How does a small protein get a grip on helices that mix oily side chains with charged and polar ones? Covering the hydrocarbon frees water, but every polar group buried along the way needs a new partner. That is the problem posed by our target, a replicative helicase inhibitor G39P N-terminal domain-containing protein from unclassified Eubacteriales.

The target sequence: MVELIEFAQIMGYLEAVYNVEMPKERVKIYYELLKDIRADVLKQAVRNISVKERFFPTPAVIRQETIMVTQKDITVDQVIELINKAINSYGFYKSVEALEFLKEEDEKTYQIVKNIGLRNLGMTNMGVWLNCVKSMYTELREAKQNEQLLSLKFKSDINKIKMLALKNQEGDE

Our starting nanobody: QVQLQESGGGLVQAGGSLRLSCAASGNTFNFYFMGWYRQAPGKEREFVAAILRLGGTYYADSVKGRFTISRDNAKNTVYLQMNSLKPEDTAVYYCASGLGDYWGQGTQVTVSS

Backbone model:
């Protein structure tokens, strides 16, 4: 998807950062291996690589970074919007239907709501609700692939919501 | 910040020559790529020529053999020598640098038959 001149421009950035001249033959080899990638993705990838990598990147390093650049990070506002959409469509009591909707829309939003409990969200005021979701969103984003550590922090935040909800005494259903 | 100022455009007869200049100022790191692009009325902007900091050059097929790009690093200036000009070379010529982040205002080249 990237044009050769745009690719050469992008490789020129790396040449300048690492002070290494690429022969045109090597530029063509890199191009053949990476030309399926959009120019805007490649541009962001080489900026990221320049602050992370000590050595001129191989095509594998570049492709790996383009994968990280193209991974969508759902924003906290989008998480909140999806939760509101689920509540508006199913209410607080149709947890199975709401969770299935969220699972199909976004896995991270699904995990947040699954662990908090949809009914617990409905029984707390909006300020507490939003802060708990924002806290868990931040923890999920920062968790560095450690599900057990994230689960421990997640349980602590859930317990805070449950403590705040205790004065209202939710009925079992 | 980078600023790019084109000069050298004008009216020329077919078969004639012009030399465009692009003076660059600001962070010299962004001069690792210096390129010329052009846009004729009613057409999309197209690539013309580029030069990398270490001397590599690239040309569009339509200008190979007629145009020569060069740079003077002491003056932070890039030149486009345009020979054997044709009416189809008529366009606004733009200088660009970096990853496409910086553009000049353009200089008009008109080639009459």
């Amino acid at each position: 998807m990237v044009e050769l001149i745009e690719f050469a421009q992008i490789m020129g950035y790396l040449e300048a950062v690492y002070n290494v001249e690429m022969p045109k033959e090597r530029v063509k080899i890199y191009y053949e291996l990476l030309k399926d990638i959009r120019a805007d993705v490649l541009k962001q990838a080489v900026r990221n690589i320049s602050v992370k990598e000590r050595f001129f990147p191989t095509p594998a390093v570049i492709r790996q970074e383009t994968i990280m650049v193209t991974q969508k990070d759902i924003t906290v506002d989008q998480v909140i919007e999806l939760i509101n959409k689920a509540i508006n469509s199913y209410g607080f009591y149709k947890s199975v239907e709401a969770l299935e909707f969220l699972k199909e829309e976004d896995e991270k939003t699904y995990q947040i709501v699954k662990n908090i409990g949809l009914r617990n969200l409905g029984m707390t005021n909006m300020g507490v609700w939003l802060n708990c979701v924002k806290s868990m969103y931040t923890e999920l984003r920062e968790a560095k692939q450690n599900e057990q550590l994230l689960s421990l922090k997640f349980k602590s935040d859930i317990n805070k919501i449950k403590m705040l909800a205790l004065k209202n005494q939710e009925g079992d259903e | 910040q980078v600023q790019l100022q084109e000069s050298g455009g004008g009216l020329v007869q077919a078969g004639g020559s012009l030399r465009l200049s692009c003076a660059a100022s600001g962070n010299t790191f962004n001069f690792y790529f210096m390129g010329w692009y052009r846009q004729a009325p009613g057409k999309e902007r197209e690539f013309v020529a580029a030069i990398l900091r270490l001397g590599g050059t690239y040309y569009a097929d339509s200008v190979k053999g007629r145009f020569t790009i060069s740079r003077d690093n002491a003056k932070n200036t890039v030149y486009l020598q345009m020979n054997s000009l044709k009416p189809e070379d008529t366009a606004v010529y733009y200088c660009a640098s970096g990853l496409g982040d910086y553009w000049g205002q353009g200089t008009q080249v008109t080639v009459s038959s």

Every structure and outcome here is predicted by a model, and none is measured. Residues are numbered sequentially along each chain, without an antibody numbering scheme. All substitutions are in the nanobody, and each mutant is built on the current lead and compared with it.

We begin in CDR2 with L54F, where the leucine rests against Glu21 in a target loop. This is expected to help, and the mutant becomes the current lead. Phenylalanine reaches the target's Glu15 and Val20 as well, probably because a broad ring covers more of the surface where helix meets loop.

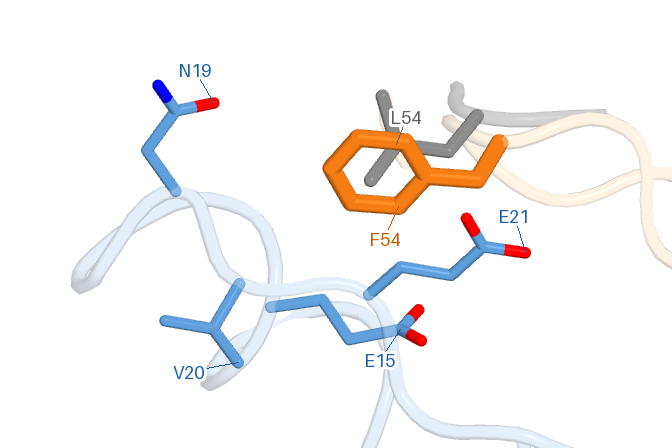
L54F beside the target's Glu15, Asn19, Val20 and Glu21, with the old side chain gray, the new one orange and target residues blue. In every panel, a dashed line is a polar contact in that particular model; a bond that most other predictions lack is treated as absent in the text.

Now take F33L with Y58K. Phe33 in CDR1 touches the target's Ile5 and Gln9, while Tyr58 in CDR2 lies against its Ile5, Ala8 and Lys24. The mutant is expected to be a far weaker binder, and we drop it. No reliable complex emerges. Stripping two rings from around Ile5 may be the trouble, though we cannot divide the blame.

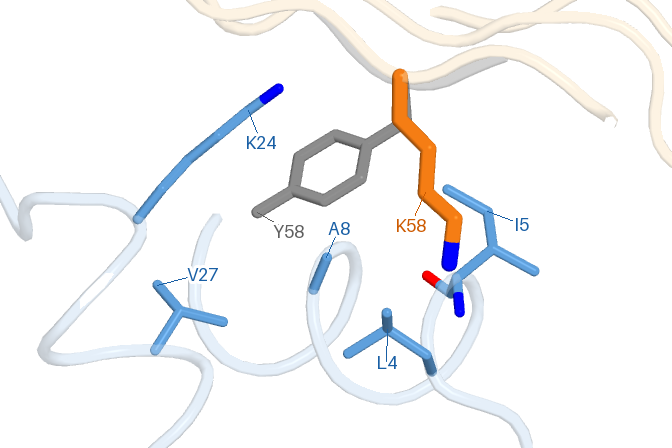
Y58K, overlaid on the earlier design's pose, near the target's Ile5, Ala8 and Lys24.

Next come F29L and L99Y. Phe29 in CDR1 covers the target's Tyr13, Ala16 and Val17. Leu99 in CDR3 sits among its Gln9, Ile10, Tyr13, Lys43 and Arg47, with a backbone hydrogen bond to Lys43. The pair is expected to hurt badly. The model cannot place this mutant with confidence, so lost coverage at 29 and an awkward hydroxyl at 99 both remain suspects.

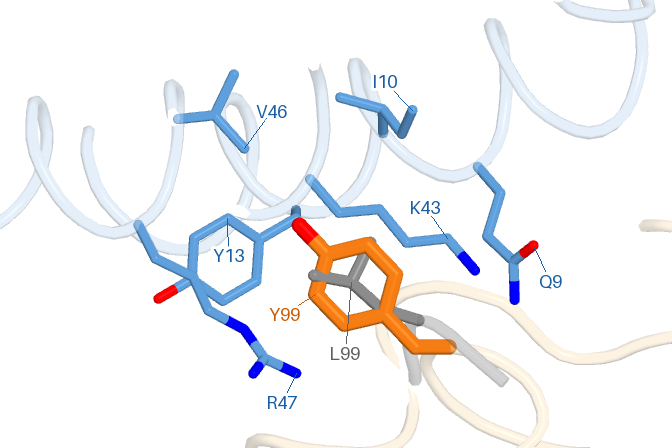
L99Y among the target's Gln9, Ile10, Tyr13, Lys43 and Arg47.

What about R53W? This CDR2 arginine touches the target's Ala16 and hydrogen-bonds to its Asn19. We expect a weaker binder. Tryptophan only grazes Asn19, suggesting that a rigid ring cannot follow the path of the long, flexible arginine.

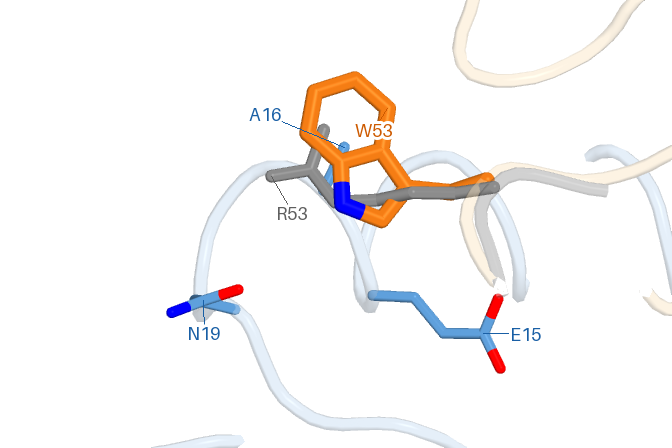
R53W beside the target's Glu15, Ala16 and Asn19.

F54Y adds a hydroxyl to the ring lying on the target's Glu15, Val20 and Glu21. It is expected to make little difference, so phenylalanine stays. Tyrosine keeps the same partners, and the ring seems to do the work.

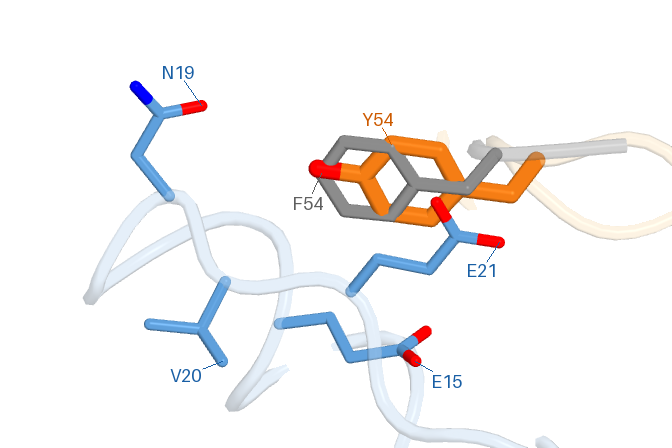
F54Y against the target's Glu15, Val20 and Glu21.

In CDR1, Y32Q replaces a tyrosine that lies over the target's Gly12, Tyr13 and Ala16. This substitution is expected to hurt. Glutamine just brushes Ala16, and the nanobody's Phe33 shifts onto the vacated patch. Phe33, Gly98 and Leu99 all lose hold of the target's Gln9. Glycine and alanine leave a flat stretch of helix, which apparently suits a ring.

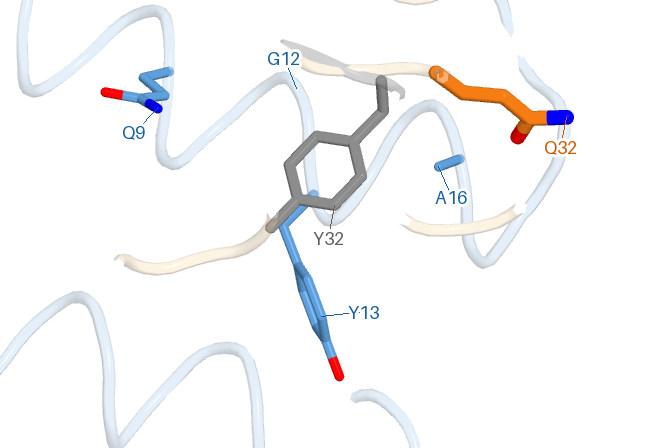
Y32Q over the target's Gly12, Tyr13 and Ala16.

Y32H changes that same tyrosine, together with G98Q in CDR3, where the glycine backbone hydrogen-bonds to the target's Gln9. A much weaker binder is expected. With no trustworthy structure, we can only guess that histidine is too polar or that glutamine crowds the loop.

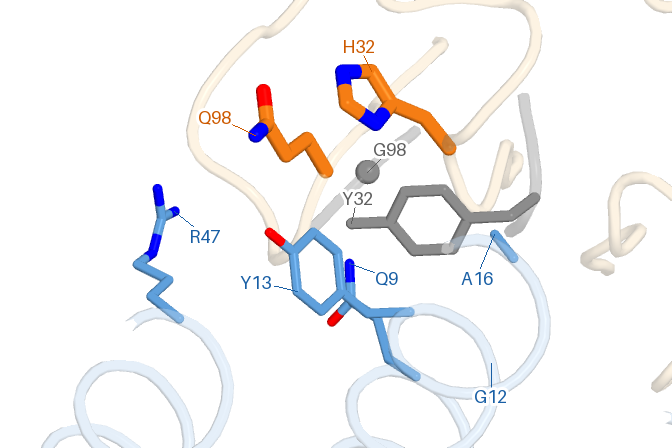
Y32H and G98Q near the target's Gln9, Gly12, Tyr13 and Ala16.

Consider F29Y with D101E. Phe29 covers the target's Tyr13, Ala16 and Val17, and Asp101 in CDR3 forms a salt bridge with its Arg47. Predicted binding stays about level, and we keep the current lead. Glutamate preserves the bridge, although Tyr29 loses the target's Tyr13 and Leu99 loses its Arg47. Both substitutions conserve the basic chemistry, which may explain the tolerance.

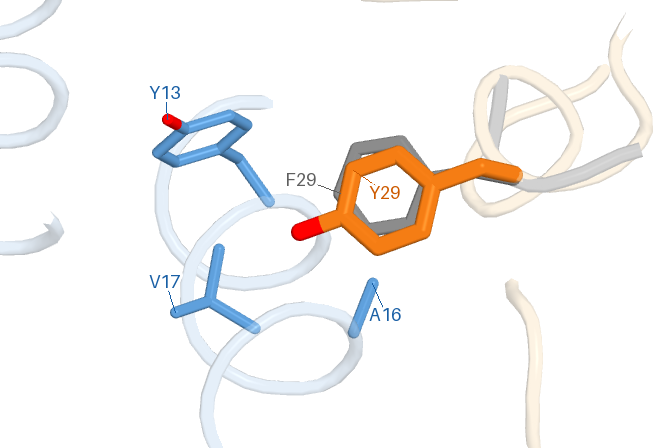
F29Y beside the target's Tyr13, Ala16 and Val17.

R53A and F54L shrink two neighbors, the arginine on the target's Ala16 and Asn19 and the ring on its Glu15, Val20 and Glu21. Together they are expected to hurt. Alanine finds no lasting contact and leucine misses Val20, so both losses may contribute.

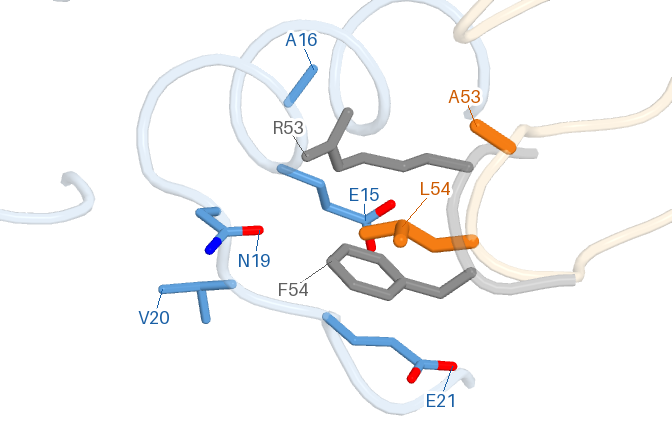
R53A and F54L near the target's Glu15, Ala16, Asn19, Val20 and Glu21.

G98D and G100D put two acids in CDR3, where Gly98 bonds through its backbone to the target's Gln9 and Gly100 scarcely meets it. This mutant is expected to be a far weaker binder. The backbone bond survives, and Asp100 even adds a hydrogen bond to Gln9 and a salt bridge to the target's Lys43. But the nanobody's Phe29 loses its whole patch, and the new polar contacts presumably cannot repay that.

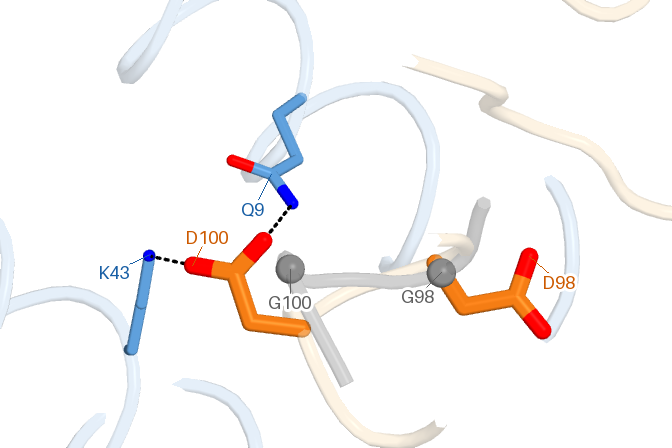
G98D and G100D beside the target's Gln9 and Lys43.

Y58R alone replaces the ring on the target's Ile5, Ala8 and Lys24. We expect it to hurt severely. No convincing pose is found. Like the earlier lysine, arginine gives up a flat surface and could bring positive charge close to Lys24.

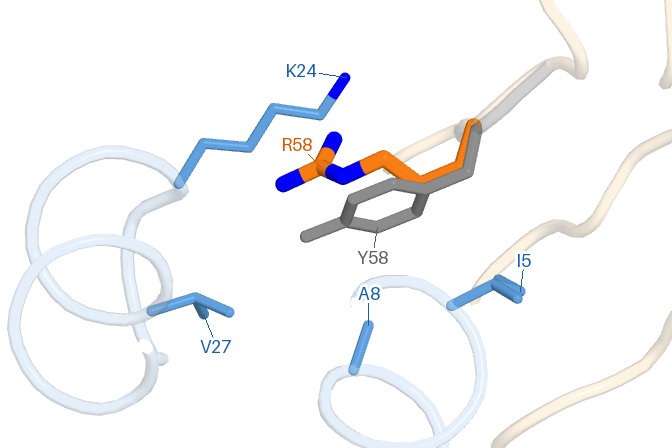
Y58R, overlaid on the earlier design's pose, near the target's Ile5, Ala8 and Lys24.

Back in CDR3, we pair L99F with G100N. The leucine sits among the target's Gln9, Ile10, Tyr13, Lys43 and Arg47, and the glycine hardly reaches Gln9. The mutant is expected to be a stronger binder and becomes the current lead. Phe99 keeps all five neighbors, though not the backbone bond to Lys43, and Asn100 hydrogen-bonds to Gln9. In CDR2, Leu52 gains the target's Gly12, while Arg53 loses its bond to Asn19. Fuller packing and a neutral polar partner are both plausible reasons, and we cannot separate them.

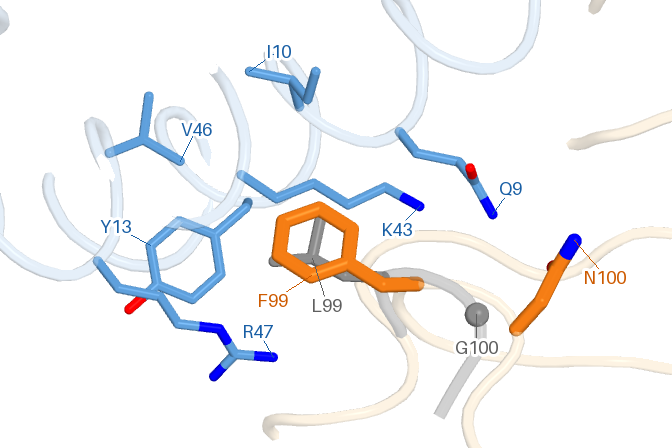
L99F and G100N among the target's Gln9, Ile10, Tyr13, Lys43 and Arg47.

In this new setting we try F54L, with the ring now touching the target's Glu15, Asn19, Val20 and Glu21. It is expected to hurt. Leucine holds only Val20 and Glu21, and neighboring Arg53 slips off the target's Ala16. The smaller side chain seems unable to span the patch.

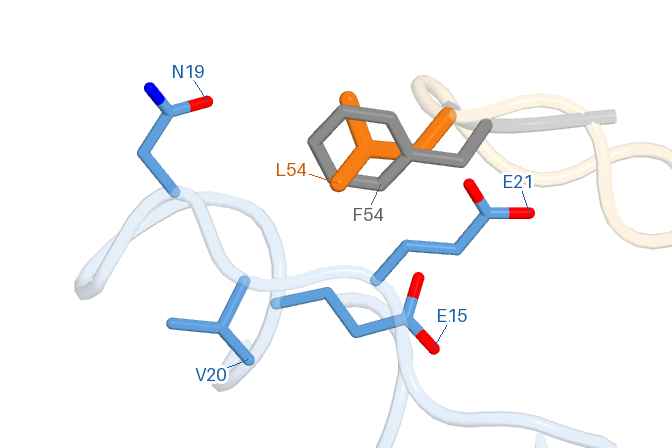
F54L beside the target's Glu15, Asn19, Val20 and Glu21.

F54R offers a positive charge to those same four residues, two of them glutamates. The expected result is a much weaker binder. Arginine touches only Glu21 and forms no salt bridge, so coverage appears to matter more here than opposite charge.

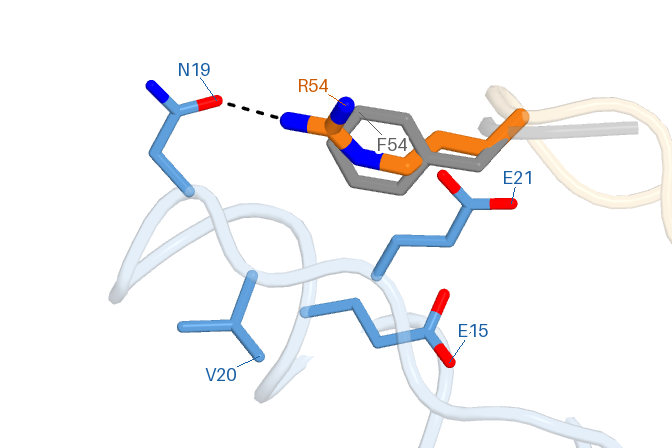
F54R near the target's Glu15, Asn19, Val20 and Glu21.

F99D puts an acid in place of the ring that contacts the target's Gln9, Ile10, Tyr13, Lys43 and Arg47. This is expected to hurt greatly. The model settles on no dependable arrangement. Despite the two basic neighbors, this spot probably needs hydrocarbon against Ile10 and Tyr13.

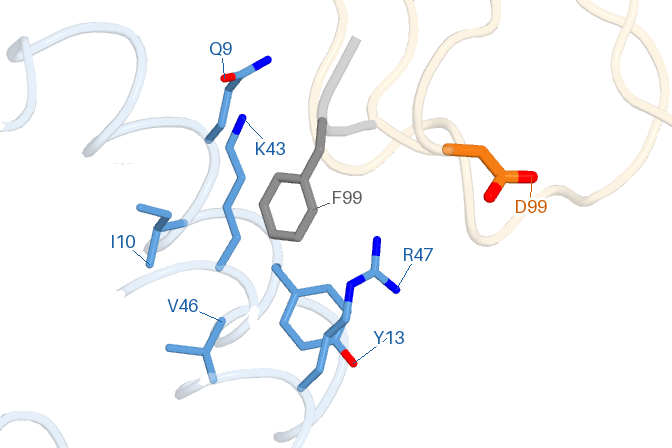
F99D, overlaid on the earlier design's pose, among the target's Ile10, Tyr13, Lys43 and Arg47.

Y32F removes the hydroxyl from the ring over the target's Gly12, Tyr13 and Ala16. It is expected to help, and we carry it forward. Phenylalanine keeps those contacts and adds the target's Gln9, perhaps settling closer with no hydroxyl to accommodate.

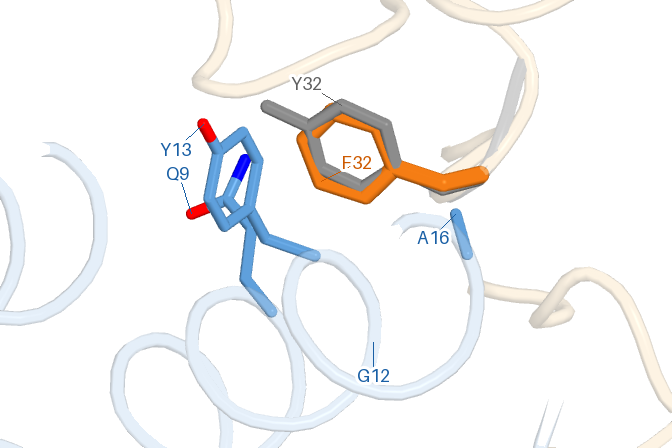
Y32F over the target's Gln9, Gly12, Tyr13 and Ala16.

Now combine F33H and L52I, where Phe33 touches the target's Ile5 and Gln9 and Leu52 touches its Gly12. We expect a far weaker binder and keep the current lead. The pose becomes uncertain, leaving no contacts to tell us whether histidine's polarity or isoleucine's branching is responsible.

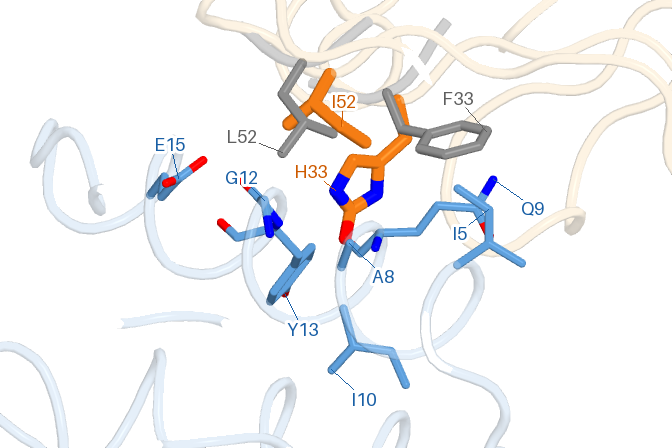
F33H and L52I near the target's Ile5, Gln9 and Gly12.

Our best design therefore carries Y32F, L54F, L99F and G100N. Its interface is confidently modelled, and it is expected to be a far stronger binder than the starting nanobody.

Its sequence: QVQLQESGGGLVQAGGSLRLSCAASGNTFNFFFMGWYRQAPGKEREFVAAILRFGGTYYADSVKGRFTISRDNAKNTVYLQMNSLKPEDTAVYYCASGFNDYWGQGTQVTVSS

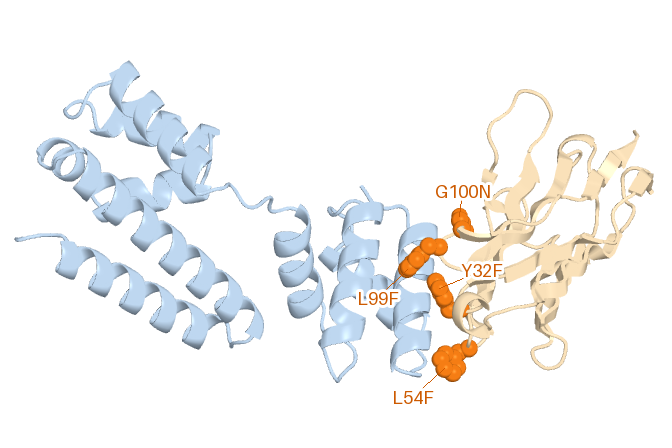
The whole final complex, with the target pale blue, the nanobody pale orange and side chains that differ from the start as orange spheres.

So what does this target want? The predictions favor broad, uncharged rings. They favor phenylalanine at nanobody position 32 over the target's Gly12 and Ala16, phenylalanine or tyrosine at 54 across its Glu15 to Glu21 patch, and a large hydrophobe at 99 between its helices, where phenylalanine does best in company with Asn100. They support keeping Tyr58 and Arg53, and, on less direct evidence, rings at 29 and 33. The target's Gln9 finds its hydrogen bonds in the backbone of Gly98 and in Asn100.

The predictions disfavor small or polar replacements for these rings, tryptophan at 53, and paired acids at 98 and 100. Above all, they warn against trading a well-packed ring at 54, 58 or 99 for a charge, even when an opposite charge lies nearby.